Side-chain swaps in a nanobody against a MarR family regulator

Target, a DNA-binding MarR family transcriptional regulator from Actinomycetes: MDDGESLSEAFWGVARRLRHLNRQTMAPWDVTPGMWRALNALVDNGPIRLGDLAEKLHIAPRSTTEVVDDLQQRGLVERHPDPADRRAILVGLTEAGHAAATAIQEARTAEAARFFGALSPSDRDDLSRILHGLARD

Starting nanobody: QVQLQESGGGLVQAGGSLRLSCAASGSTISNNYVGWYRQAPGKQREFVAISFKEGTYYAGSVKGRFTISRDNAKNTVYLQMNSLEPEDTAVYYCNVPTRGGSYWGQGTQVTVSA

The site combines the target's loop residues P28, W29 and D30, a patch from Q72 to L76, and T94 with the helix running on to E106. The binder's Y33 (CDR1) and I50, F52 and Y57 (CDR2) surround target W29. Its framework residues Y37, R45 and W104 meet target E95, while CDR3 reaches target Q72, Q73, G75 and A96.

All structures and binding outcomes here come from computation, with nothing measured. Numbering is sequential along each chain, with no antibody scheme. Every swap is in the binder, and each mutant is built on and compared with the running best, initially the starting nanobody.

1. In which direction does F52L/P97A/T98A push predicted binding? Result: Sharply downward. Beforehand, binder F52 rests against target W29 and D30, and binder P97 against target G75 and A96. All three side chains shrink, and CDR3 loses a stiffening proline. The mutant has no reliable pose, so the cause is unclear.

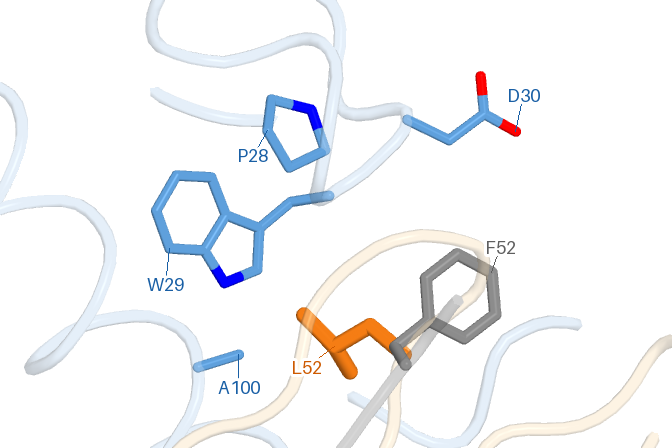
F52L near target P28, W29 and D30, with the old side chain gray, the new one orange and target residues blue. Throughout, dashed lines are the polar contacts of just the one model drawn; some don't hold up in repeat predictions, and the text doesn't count them.

2. Good or bad for predicted binding: Y33F/Y57H/P97A/R99K? Result: Very good. Binder residue 33 gives up its hydrogen bond to the target W29 backbone but adds target R74 and A96 to its contacts, suggesting that a nonpolar ring suits this spot. The binder's H57, A97 and K99 each touch less than their predecessors. Elsewhere, binder Y37 gains a hydrogen bond to the target E95 backbone, and binder K53 a salt bridge with target D30. The four swaps share the credit and enter the running best.

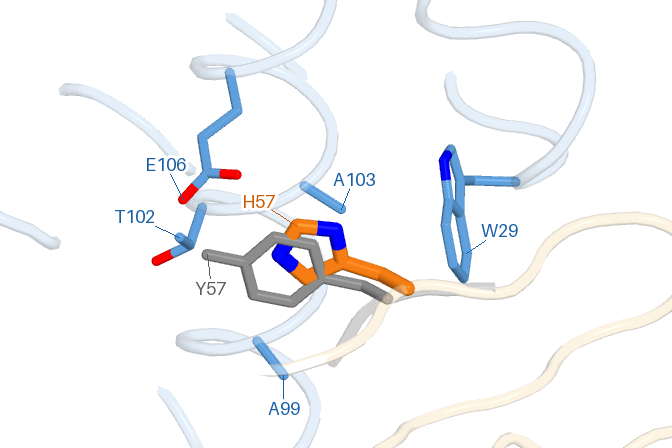
Y57H beside target W29, A103 and E106.

3. Is the binder predicted to attach better after K53R/E54Y/H57V? Result: No, far less well. Arginine keeps the charge that pairs with target D30, but tyrosine adds bulk near target P28, and valine removes the ring lying against target W29 and A103. Losing that ring may matter, though the mutant's placement is too uncertain to tell.

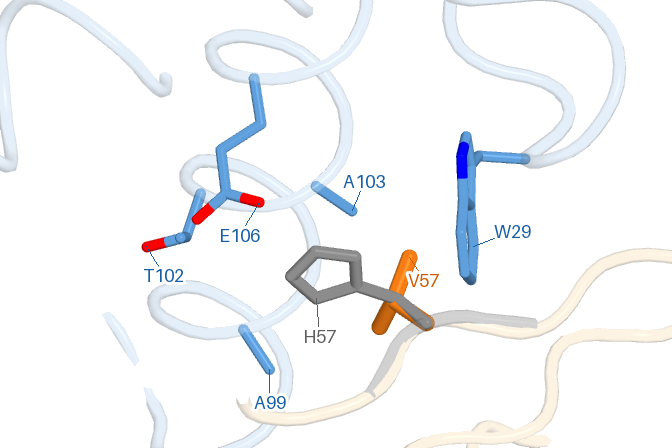
H57V overlaid on the earlier pose, near target W29 and A103.

4. Which way does F33M/G55I/H57I move predicted binding? Result: Steeply downward. Two binder rings touching target W29 become aliphatic chains, and a branched side chain replaces glycine close to target P28. No convincing complex emerges; poorer packing and crowding are both plausible.

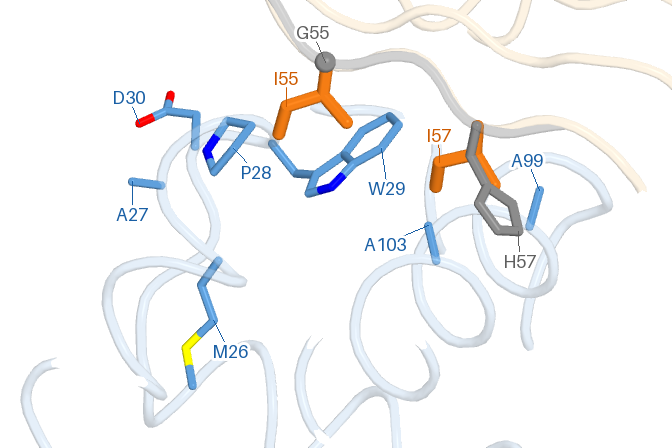
H57I and G55I overlaid on the earlier pose, around target P28, W29 and A103.

5. Is E54D/T56V/A97M good or bad for predicted binding? Result: Very bad. Binder E54 and T56 only graze the target, whereas binder A97 sits against target G75. Methionine may be too long for so close an approach, but without a dependable pose this remains an inference.

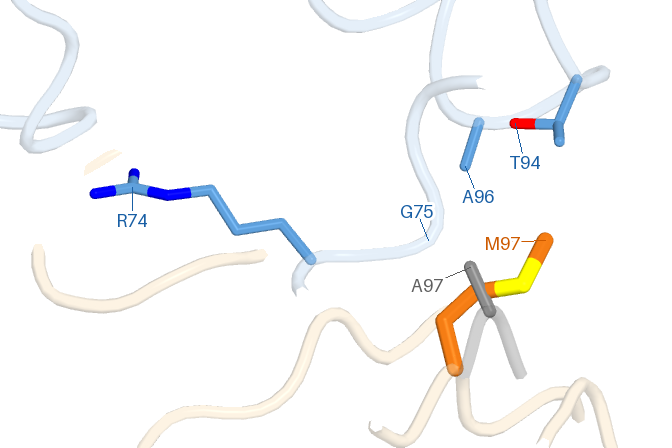
A97M near target R74, G75 and A96.

6. After I50W/E54L/T56Q/K99H, is attachment expected to improve? Result: No, it weakens greatly. Binder I50 fits among target W29, A96 and A99, where tryptophan may not find room. Histidine also shortens the binder's reach toward target Q73. The model settles on no clear arrangement, leaving these explanations open.

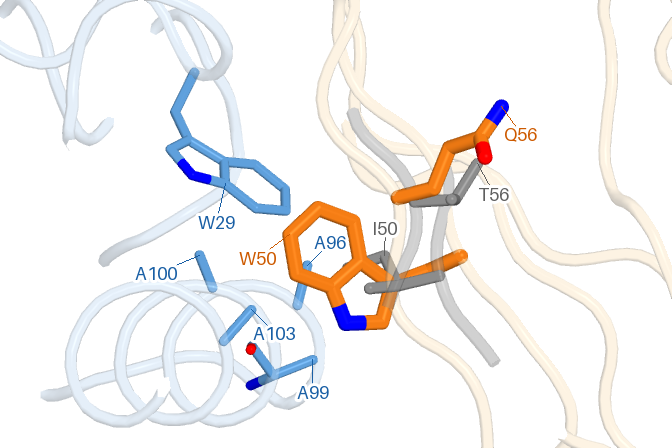
I50W and T56Q near target W29, A96 and A99.

7. In which direction does F33Y/G55A/H57D/K99R send predicted binding? Result: Far downward. The binder shifts: its Y33 now meets target P47, P83 and L90, its A55 meets target P83 and A84, and its D57 forms a salt bridge with target R86. Binder Y33 and R99 both occupy the original site in the starting design, so suspicion falls partly on aspartate, which may be a poor neighbour for target W29 and the acidic E106.

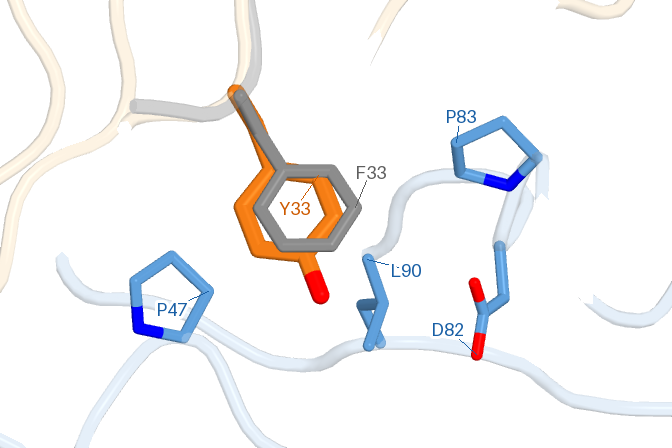
F33Y near target P47, P83 and L90, with the old binder laid onto the new pose.

8. Good or bad for modelled binding: I50L/K53S/S102D? Result: Bad. Binder L50 trades target A96 for A100, and binder D102 merely brushes target T94 and E95. Target D30 loses both its salt bridge and its contact with binder F52. New backbone hydrogen bonds from binder E54 and G55 to target P28 apparently fail to compensate.

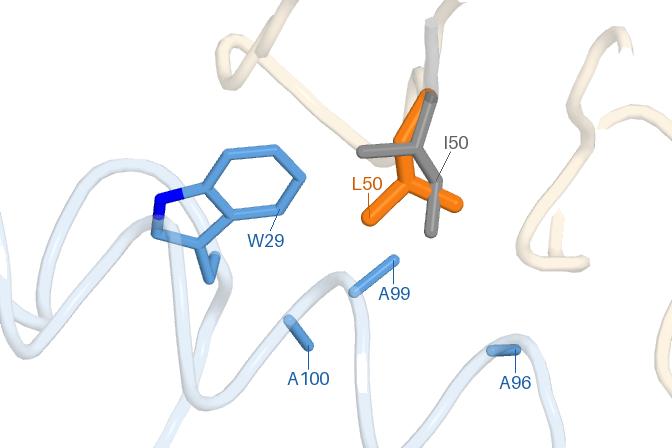
I50L among target W29, A96, A99 and A100.

9. Does the predicted attachment improve with F33M/I50F/T56L/H57F? Result: No, it is much weaker. Three binder side chains packed against target W29 change together, and the mutant cannot be placed with confidence. All the replacements are hydrophobic, which suggests that shape matters here as well as greasiness.

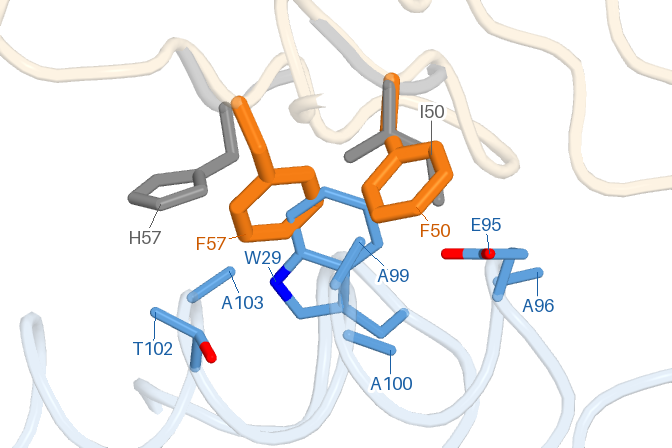
H57F and I50F overlaid on the earlier pose, near target W29, A99 and A103.

10. Where does F52M/G55N/A97K/T98S take predicted binding? Result: A long way down. Methionine replaces the binder's ring beside target W29 and D30, while lysine puts length and charge where alanine meets target G75. Like the earlier A97M, this may crowd the site, but no trustworthy pose confirms it.

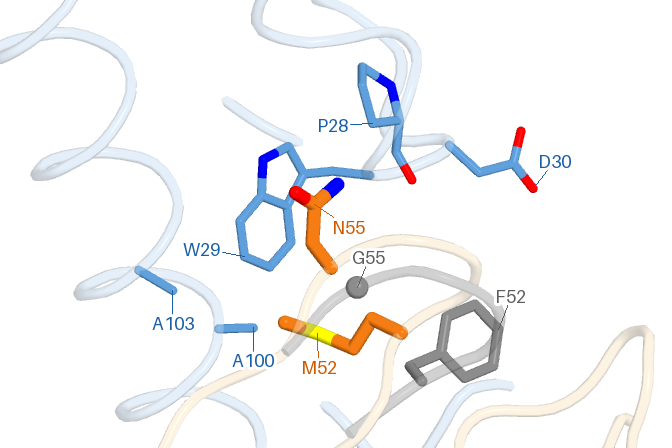
F52M and G55N near target P28, W29 and D30.

11. Is F33V/T56D/S102R expected to be good or bad for binding? Result: Very bad. Valine probably cannot span target W29, R74, L76 and A96 as binder F33 does. The other swaps add charges at lightly touching positions. The complex is poorly defined, so their effects cannot be separated.

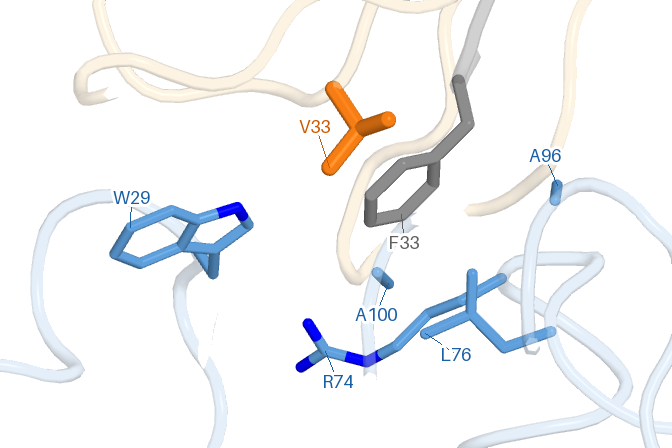
F33V among target W29, R74, L76 and A96.

12. Is the binder predicted to hold on better after F52L/G55A/S102E? Result: Yes, it attaches better. Binder L52 keeps the contacts with target W29 and D30, and the methyl of binder A55 settles against target P28 and W29. Binder E102 hydrogen-bonds to the backbone of target E95 and A96, plausibly because a carboxylate suits the free amides at a helix's start. The salt bridge from binder K53 disappears, so it seems dispensable. All three swaps join the running best, although F52L and G55A have each appeared in a much weaker mutant.

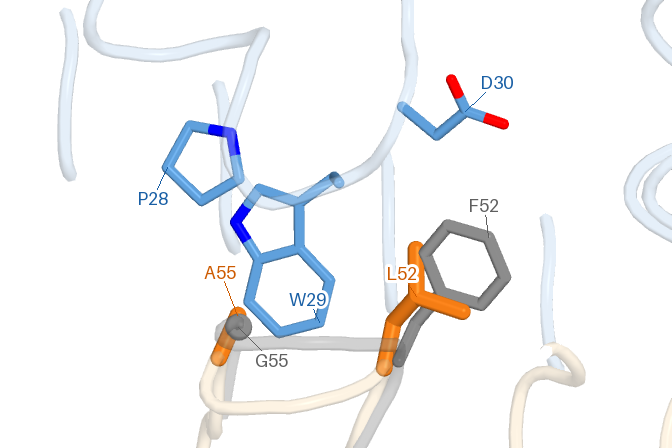
F52L and G55A beside target P28, W29 and D30.

13. In which direction does F33K/I50L/E102L shift predicted binding? Result: Strongly downward. Lysine brings a charge to the nonpolar surface of target W29, L76 and A100, and leucine cannot make the side-chain hydrogen bonds of binder E102. Either could hurt, but the mutant yields no credible pose to inspect.

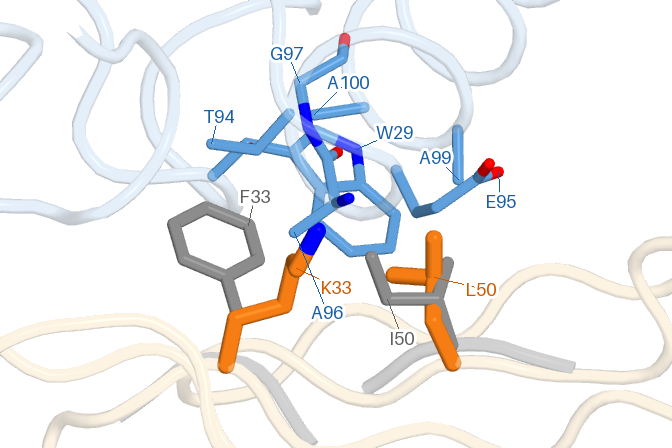
F33K and I50L overlaid on the earlier pose, near target W29, A96 and A100.

14. Good or bad for computed binding: H57Y/K99L/E102T? Result: Very bad. Binder Y57 regains a hydrogen bond to target E106, and binder L99 still touches target Q73. However, binder T102 makes no lasting contact, and binder L52 loses target D30. These losses may contribute, though the contacts do not clearly account for so large a drop.

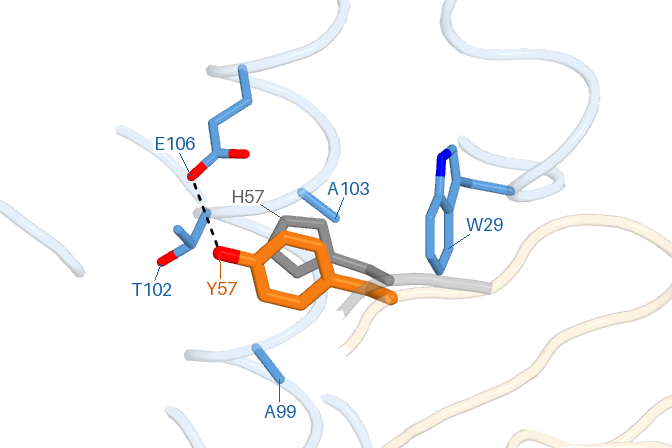
H57Y beside target W29, T102, A103 and E106.

15. Should L52N/A55G/T56N improve attachment, by prediction? Result: No, it becomes far poorer. Binder residue 52 turns polar, and residue 55 loses its methyl. No firm pose results. Glycine at 55 serves in earlier running bests, so the two asparagines are likelier suspects, especially the one replacing leucine against target W29.

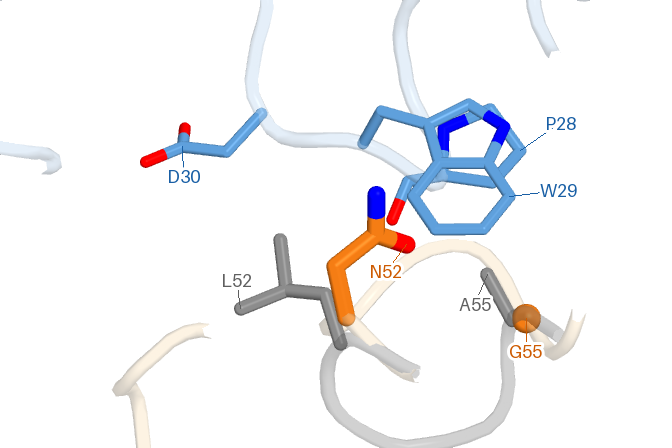
L52N and A55G overlaid on the earlier pose, near target P28, W29 and D30.

16. Which way does T28S/N32Y/L52F/E102S push predicted binding? Result: Nowhere; it stays about level, and the running best is kept. Binder residues 28 and 32 remain clear of the target. Binder F52 covers target W29 and D30 as leucine does, and binder F33 picks up target A96. Binder S102 gives up the glutamate's hydrogen bonds, so they appear inessential in this combination.

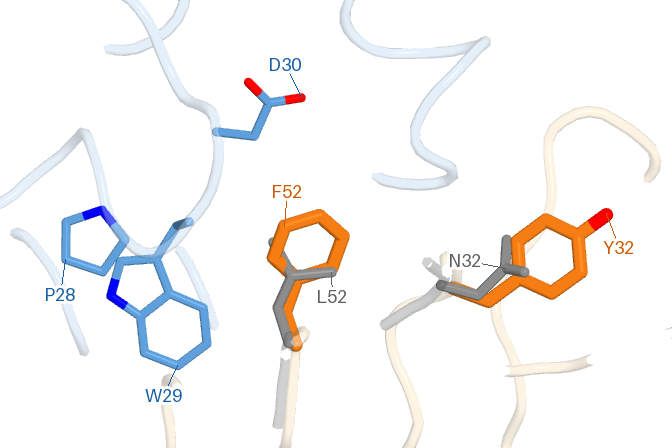
L52F and N32Y, shown with target P28, W29 and D30.

17. Is A55L/N95I/E102A good or bad for predicted binding? Result: Very bad. Leucine may overfill the space beside target P28 and W29, and isoleucine replaces a polar binder residue that skims target A96. Since serine is tolerated at binder position 102, the lost glutamate is probably not the whole story. The pose is too doubtful to say more.

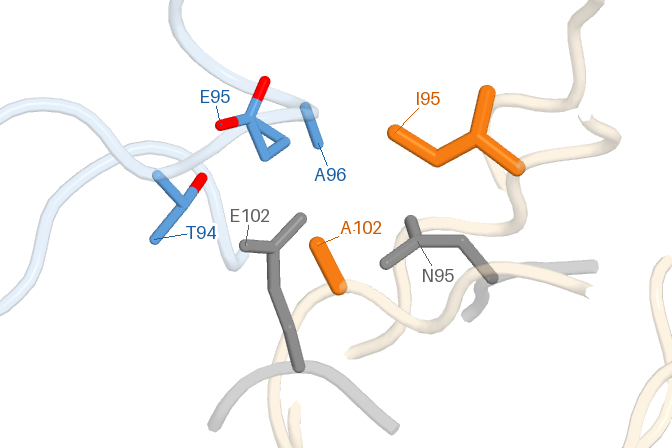
E102A and N95I near target T94, E95 and A96.

18. With F33N/H57F/N95M/K99H, is the binder expected to attach better? Result: No, much less well. Small, polar asparagine replaces the ring against target W29, L76 and A100, while phenylalanine removes histidine's polarity near target E106. Both may be poor matches, but no reliable complex shows which swap matters.

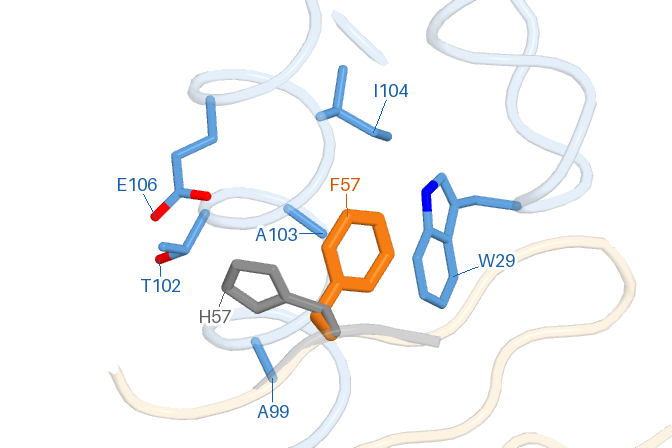
H57F overlaid on the earlier pose, near target W29, A103 and E106.

The best design overall is mutant 12, carrying Y33F/F52L/G55A/Y57H/P97A/R99K/S102E. Its interface is modelled with confidence, and it is predicted to bind far better than the starting nanobody.

Final nanobody: QVQLQESGGGLVQAGGSLRLSCAASGSTISNNFVGWYRQAPGKQREFVAISLKEATHYAGSVKGRFTISRDNAKNTVYLQMNSLEPEDTAVYYCNVATKGGEYWGQGTQVTVSA

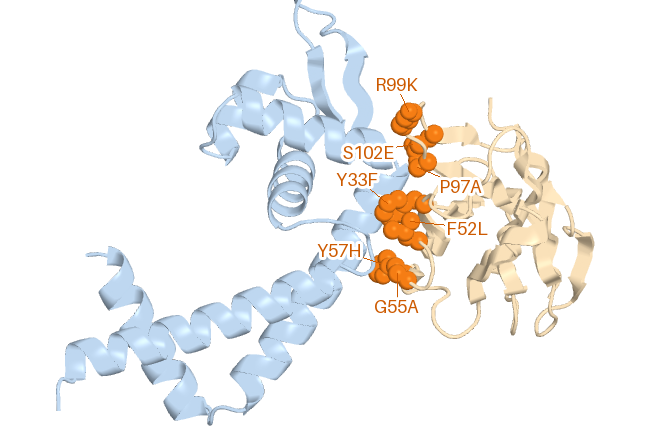
The whole final complex, with the target pale blue, the binder pale orange and side chains that differ from the start as orange spheres.

Because swaps always come in groups, preferences at single positions are inferences. The predictions chiefly favor a snug, mostly nonpolar cradle around target W29, formed on the binder by phenylalanine at 33, isoleucine at 50, leucine or phenylalanine at 52, alanine at 55 and histidine at 57.

Along the target's helix, they favor retaining binder Y37 and W104 against target E95, and binder F47 against target A99. Glutamate at binder position 102 can bond to the start of that helix, though serine also serves. The rest of CDR3 does best with a small alanine at 97 against target G75 and lysine at 99 beside target Q73.

On this evidence, avoid nonaromatic residues at binder position 33, large rings at 50, a polar side chain at 52, bulk at 55 or 97, and aliphatic or acidic residues at 57. Each appears only in mutants predicted to bind much less well.